Mutations at the interface of a nanobody designed against thioredoxin

The target was thioredoxin from Alteribacillus, with the sequence: MENETSILLFSKEENLYEEKPYYQALLHLNKQCGNEEMNIKIVSANNNDLVKYLGIKTFPSLYVMEGKNMQSVYEGEADSFNIETFLKKNIRCEKGKEMND

The starting nanobody, numbered sequentially like the target and not by an antibody scheme, was: QVQLQESGGGLVQSGGSLRLSCAASRNIGGDFIMGWYRQAPGNQRELVASIDLFGYTYYVDSVKGRFTISRDIAENTVYLQMNSLNPEDTAVYYCKGLDLLRDDDPDYWGKGTQVTVSS

In silico complex, binder last:
């Protein structure tokens, strides 16, 4: 229960073009890892209780959660390489000897 | 380099239903974020609904509970089921696609389909 990895992208869907690199990084992660140990969720900025409860002010924001515990956050530039690097460092989803360097 | 073509528009009585289709010229599977927009005369084009690569949907408040966006990946088609229509839903409806496999592509737009809701 508390060990389930979740990846939450807090998104303003009206700005999807500007958020494209985040979705590209998640697409790549999903193709590499499948549905092994993680749960990818898109959380809308509009009228979402979770956004208000957590006080999310930056969109997009990418959260890695383990159970209810926040492990890491990415709020940097919309650059798919940097986002993928962040994800690879914080998610254990590699297929055995997959290269990360 | 994808072409989007909407269909299914028309004239319908208030309280009625329509189902719009958006056919893509190539595979839009897990690589596109798809959406429906509408533009009434004298207004700006506004987002109505979207569906992302993971299947998560978004709706503007004015259509929540009445409209449903869905997709058929095998047929490269996105749908908008519109129920409980009212005259305020009258607009040209446009399909939009965002290709996640290309870094340099602009948004792709269909040519639009007219929806007219009579009282």
């Amino acid at each position: 229960m508390e060990n389930e990895t979740s990846i939450l992208l807090f998104s303003k869907e009206e700005n999807l073009y500007e958020e494209k690199p985040y979705y590209q990084a998640l697409l790549h992660l999903n193709k590499q890892c499948g549905n092994e140990e993680m749960n990818i969720k898109i959380v809308s900025a509009n009228n979402n209780d979770l956004v208000k409860y957590l006080g999310i002010k930056t969109f997009p924001s990418l959260y890695v959660m383990e159970g209810k515990n926040m492990q890491s956050v990415y709020e940097g530039e919309a650059d798919s390489f940097n986002i993928e690097t962040f994800l690879k460092k914080n998610i254990r989803c590699e297929k055995g000897k997959e290269m990360n360097d | 380099q994808v072409q989007l073509q909407e269909s299914g528009g028309g004239l319908v009585q208030s309280g009625g239903s329509l189902r719009l289709s958006c056919a893509a010229s190539r595979n839009i599977g897990g690589d596109f974020i798809m959406g429906w927009y509408r533009q009434a005369p004298g207004n700006q084009r506004e987002l109505v609904a979207s569906i992302d690569l993971f299947g998560y949907t978004y709706y503007v408040d004015s259509v929540k509970g009445r409209f449903t966006i869905s997709r058929d990946i095998a047929e490269n088609t996105v749908y908008l089921q519109m129920n409980s229509l009212n005259p305020e839903d009258t607009a040209v409806y446009y399909c939009k696609g965002l290709d996640l496999l290309r870094d340099d592509d602009p948004d792709y737009w269909g040519k639009g389909t007219q929806v007219t809701v009579s009282s």

All structures and binding outcomes described here were predicted by computation, and none was measured.

The first design carried L100->W in CDR3, where the leucine lay against target Y23, Q24 and L27 and formed a backbone hydrogen bond to Q24. It was predicted to bind far more weakly than the starting nanobody, which remained the working design. No reliable complex emerged, possibly because the indole was too bulky for the space against this helix.

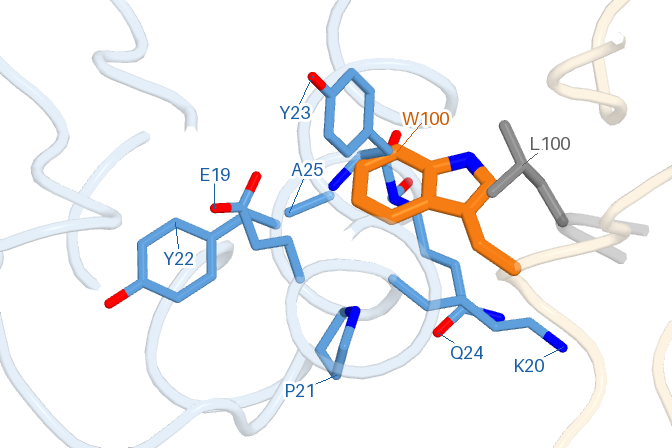
L100->W laid onto the earlier pose near target K20, Y23 and Q24, with the old side chain gray, the new one orange and target residues blue. Only one of the repeated predictions is pictured each time, with dashes for its possible hydrogen bonds; the discussion ignores those that don't recur across predictions.

In CDR2, Y56->G removed a tyrosine that contacted target K41 and I42 and hydrogen-bonded to the backbone of I40. The design ranked far lower and could not be placed on the target with confidence. Glycine presumably left this strand uncovered, and may also have loosened the binder's loop.

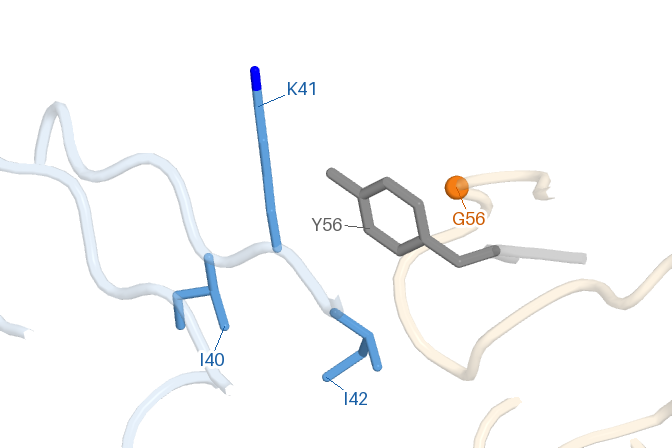
Y56->G beside target I40, K41 and I42.

S50->T/D52->V changed two CDR2 residues at the margin of contact, with S50 grazing target E13 and D52 just reaching target Y23 and I42. The pair was predicted to improve binding and became the working design. T50 now met target L16, and V52 sat among L16, Y23 and I42. Binder D31 also gained contact with target L27, and binder Y58 with target S44. Replacing a carboxylate with valine probably suited this hydrophobic patch, although the contributions of the two mutations were not separated.

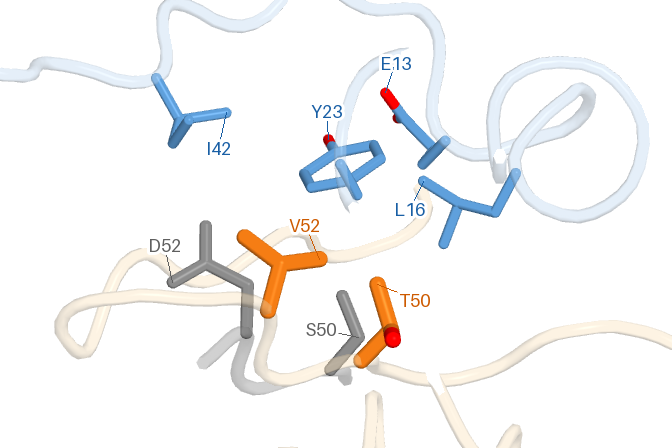
S50->T/D52->V with target E13, L16, Y23 and I42.

The next design, Y58->F/D107->V, altered a CDR2 tyrosine resting on target E13 and S44 and a CDR3 aspartate that only brushed target Y17. It was predicted to bind more tightly, and both mutations were carried forward. F58 kept the tyrosine's partners and added target S11, I42 and V43. Binder V107 and D105 both settled against Y17, while binder D103 lost its hydrogen bond to target Q24. Shedding a hydroxyl and a charge may have allowed closer packing at either site or both.

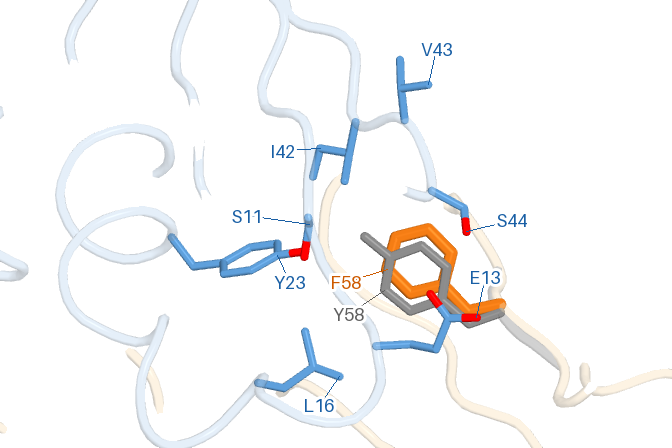
Y58->F with target S11, E13, I42, V43 and S44.

V52->M/D99->Y replaced the valine lodged among target L16, Y23 and I42, together with a CDR3 aspartate whose backbone hydrogen-bonded to target K20. This combination was predicted to destabilize the complex severely, and it yielded no dependable pose. Methionine may have been too long for the valine's site, but the new tyrosine could equally have disturbed CDR3.

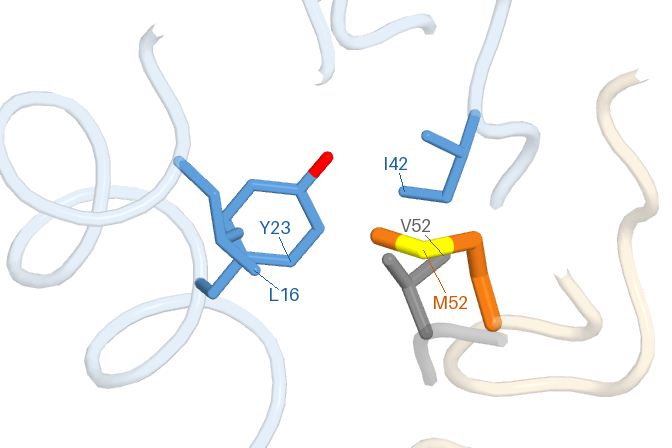
V52->M among target L16, Y23 and I42.

In D31->H/L98->R, the CDR1 aspartate had touched target L27 and formed a salt bridge with K31, and the CDR3 leucine had lain against target Y17 and K20. The design ranked far below the working design. H31 kept L27 but lost the salt bridge. R98 retained Y17 and hydrogen-bonded to the backbone of target L16, yet brought its positive charge close to K20. The bond from binder D99 to K20 disappeared, as did the contact of binder V107 with Y17. Charge repulsion was a plausible cause, though the histidine may have contributed.

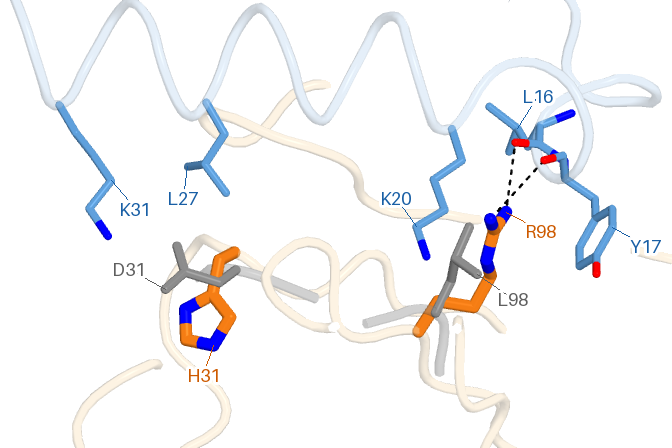
D31->H/L98->R with target L16, Y17, K20, L27 and K31.

F54->V/L98->Q changed the same leucine beside target Y17 and K20, along with a CDR2 phenylalanine that covered target N30, I40 and I42. Much weaker binding was predicted, and the position of the nanobody was too uncertain to assign contacts. Both mutations reduced hydrophobic surface, and either could have accounted for the loss.

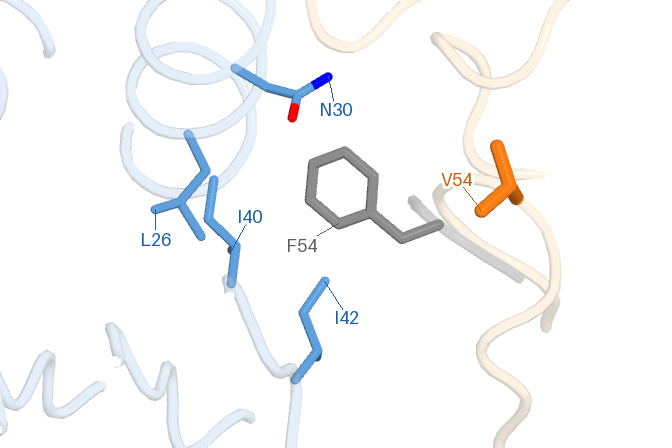
F54->V laid onto the earlier pose, with target L26, N30, I40 and I42.

The single mutation T50->G took away the side chain that rested on target L16. It was predicted to impair binding. G50 made no lasting contact with the target, and binder F58 gained L16 while losing target V43. In CDR3, D103 regained its bond to target Q24, and D105 drew away from target Y17. The threonine therefore seemed to supply useful packing that these adjustments did not replace.

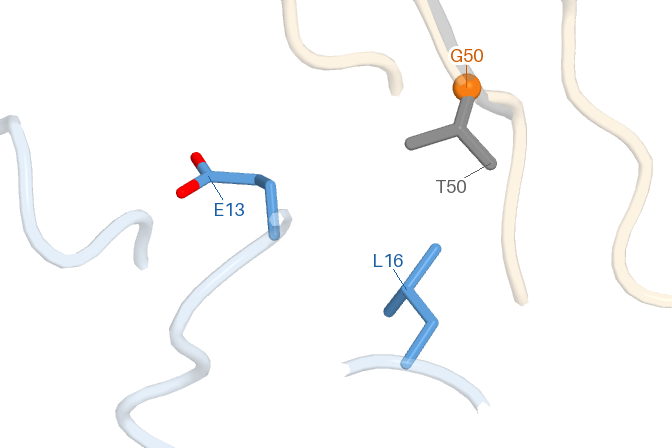
T50->G near target E13 and L16.

L98->F put an aromatic ring in place of the leucine that touched target Y17 and K20. This mutation was predicted to stabilize the complex and was adopted into the working design. F98 kept both partners and extended to L16, suggesting that a larger nonpolar side chain covered this helical surface more fully. Binder D103 recovered its hydrogen bond to target Q24. Binder D105 no longer leaned on Y17, and the salt bridge from binder D31 to target K31 was lost, so neither appeared essential.

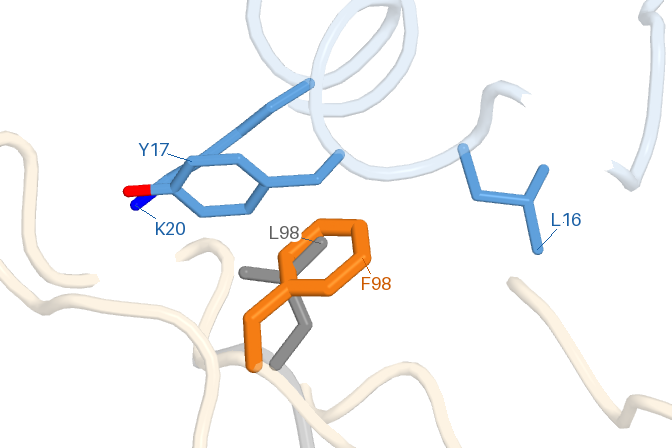
L98->F with target L16, Y17 and K20.

Two CDR2 aromatics changed in F54->V/Y56->F. F54 had contacted target N30, I40 and I42, while Y56 had lain along K41 and I42 and bonded to the I40 backbone. The design ranked far lower, with no trustworthy model of the complex. Both designs containing V54 had now fared badly, which suggested a need for the ring, but the missing tyrosine hydroxyl was also a possible cause.

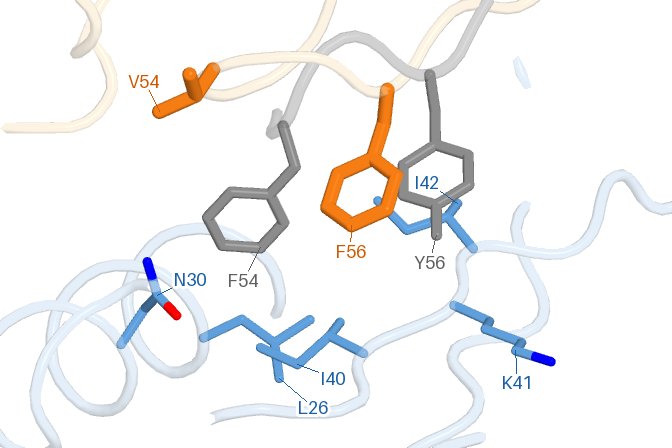
F54->V/Y56->F with target L26, N30, I40, K41 and I42.

F54->E changed only the phenylalanine against target N30, I40 and I42. The resulting nanobody was predicted to bind far more weakly. Glutamate reached N30 alone, binder V52 lost target L16 and I42, and binder Y56 shifted its packing from target K41 to I40. A carboxylate was probably a poor partner for the isoleucines, and the disruption appeared to spread through CDR2.

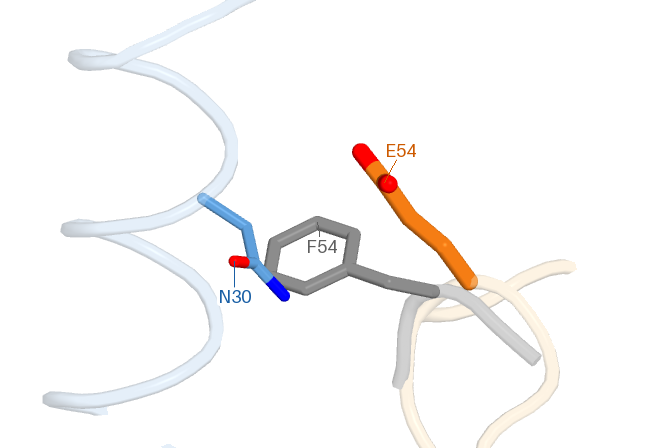
F54->E beside target N30, with the earlier binder laid onto the new pose.

Y59->R replaced a CDR2 tyrosine that made only glancing contact with target E13. Predicted binding was essentially unchanged, and the working design kept its tyrosine. The arginine formed no persistent contact, despite the opposite charge of E13, so this position probably lay outside the useful interface.

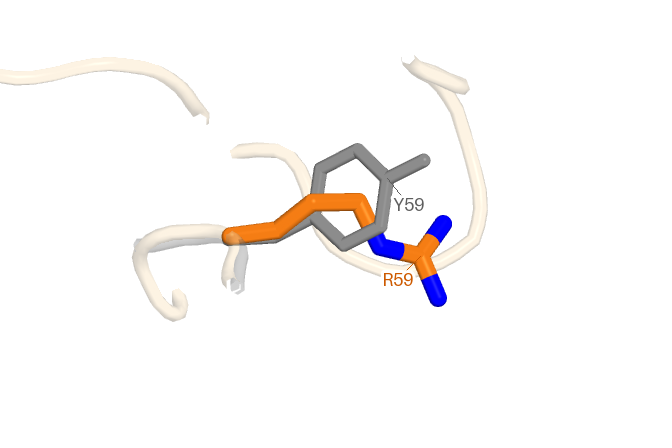
Y59->R, with no target residue close enough to be drawn.

V52->L/D103->T altered the valine among target L16, Y23 and I42 and the CDR3 aspartate hydrogen-bonded to target Q24. The pair ranked lower than the working design. L52 held L16 and I42 but lost Y23, and T103 made a backbone hydrogen bond to target K20 in place of the bond to Q24. Binder F54 gained target L26, while binder F58 lost target V43. As with methionine, a side chain longer than valine may have fitted poorly, though neither was tested alone.

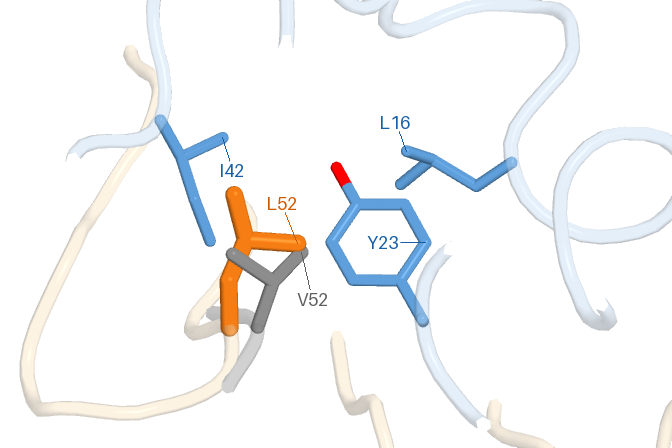
V52->L among target L16, Y23 and I42.

F54->M/L100->I exchanged the ring against target N30, I40 and I42 and the leucine against target Y23, Q24 and L27. Together the mutations were predicted to impair binding. M54 touched only I40, and I100 lost L27 while keeping Y23, Q24 and the backbone hydrogen bond. Binder D99 also lost its bond to target K20. Since both replacements were hydrophobic, shape probably mattered at one or both sites.

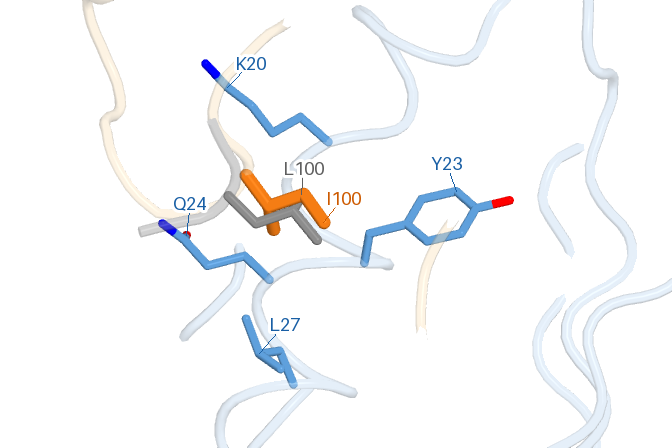
L100->I with target K20, Y23, Q24 and L27.

T50->G was then made in the working design containing F98, again removing the threonine that met target L16. This time the design was predicted to bind far more weakly. Glycine had no stable target contact, and binder F58 once more lost target V43. The result supported a packing role for threonine, although the contacts did not clearly explain the larger penalty.

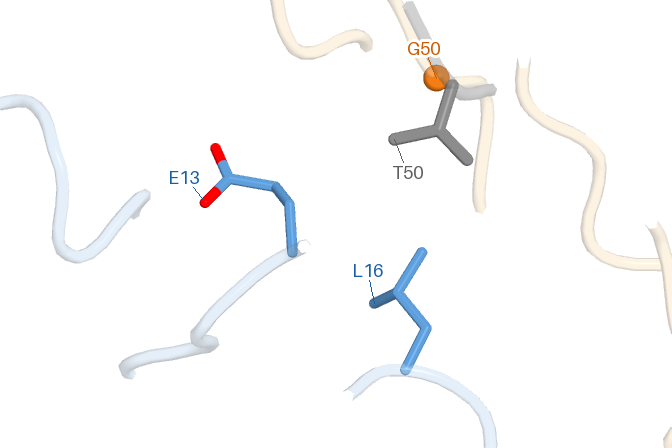
T50->G with target E13 and L16.

Y56->F/F98->E changed the tyrosine that bonded to the target I40 backbone and touched K41 and I42, as well as the ring spanning target L16, Y17 and K20. The mutations were predicted to destabilize the complex greatly. F56 preserved the packing without the hydrogen bond. E98 formed a salt bridge with K20, as did binder D105, but E98 gave up L16 and Y17. Hydrogen bonds from binder R102 and D103 to target K20 and Q24, respectively, also vanished. Charge pairing apparently could not make up for the lost packing and hydrogen bonds.

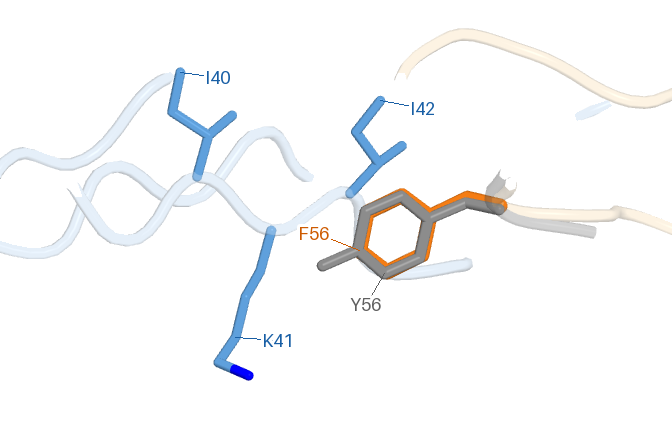
Y56->F beside target I40, K41 and I42.

L53->G removed a CDR2 leucine that bridged target Y23 and L27. The design ranked far lower. G53 held no steady contact, binder V52 lost target L16 and I42, and binder Y56 lost its bond to target I40. Binder F54 picked up target L26 and L27, and the salt bridge from binder D31 to target K31 returned, evidently without compensating. The leucine probably both covered the helix and held its neighbors in position.

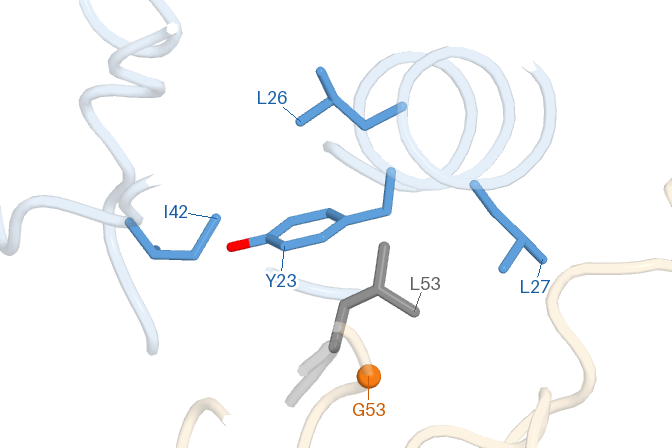
L53->G with target Y23, L26, L27 and I42.

L100->Y/D103->Y placed tyrosines where leucine had contacted target Y23, Q24 and L27 and aspartate had hydrogen-bonded to Q24. Weaker binding was predicted. Y100 kept the leucine's contacts and added target K20, whereas Y103 lost the hydrogen bond and only skimmed K20. Binder L53 gained target I42, and binder L101 gained Q24. The broader contact did not explain the outcome, which may have reflected the lost bond or the cost of accommodating larger rings.

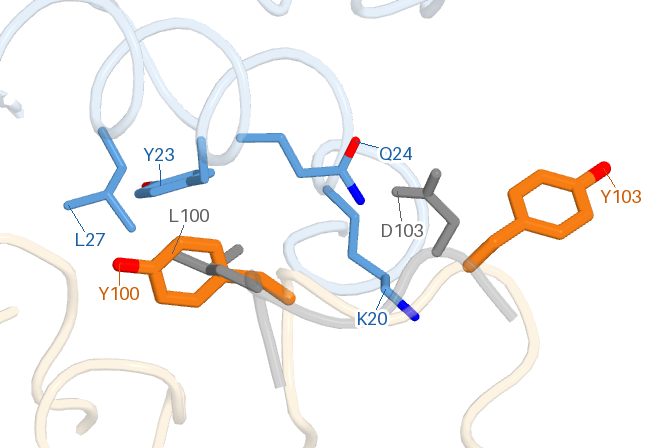
L100->Y/D103->Y with target K20, Y23, Q24 and L27.

The best design overall carried S50->T/D52->V/Y58->F/L98->F/D107->V. It had a confidently modelled interface and was predicted to bind far more tightly than the starting nanobody. Its sequence was: QVQLQESGGGLVQSGGSLRLSCAASRNIGGDFIMGWYRQAPGNQRELVATIVLFGYTFYVDSVKGRFTISRDIAENTVYLQMNSLNPEDTAVYYCKGFDLLRDDDPVYWGKGTQVTVSS

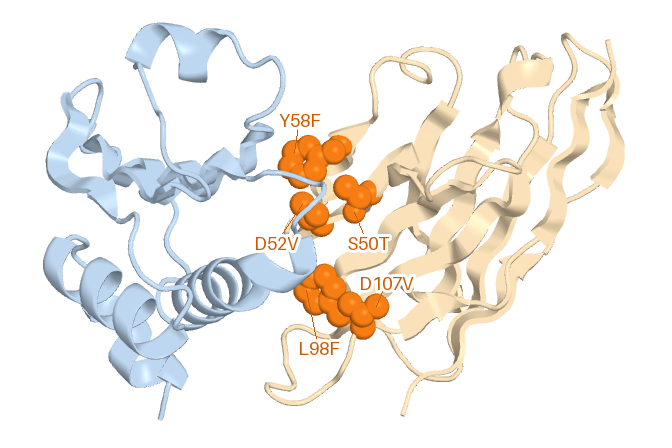
The final complex, with the target pale blue, the binder pale orange and the side chains that differ from the start as orange spheres.

Taken together, the predictions favored a binder that covered the target's helical residues L16, Y17, Y23 and L27, and the strand from I40 to S44, with closely fitting, largely nonpolar side chains. In CDR2, single mutations supported threonine at 50 against target L16, leucine at 53 across Y23 and L27, phenylalanine at 54 against I40 and I42, and tyrosine at 56 along the strand, where it also bonded to the backbone. Paired mutations pointed, less directly, to a compact valine at 52 and phenylalanine at 58. In CDR3, the preferred residues were phenylalanine at 98 over target L16, Y17 and K20, leucine at 100 against Y23, Q24 and L27, and possibly valine at 107 beside Y17, accompanied by hydrogen bonds from the loop to K20 and Q24.

The predictions disfavored glycine at binder positions 50, 53 and 56, glutamate at 54 and tryptophan at 100. Designs with longer side chains at 52, or polar or charged ones at 98, also ranked lower, though each carried a second mutation. Position 59 tolerated arginine, and salt bridges to target K20 or K31 did not rescue designs that had lost hydrophobic packing.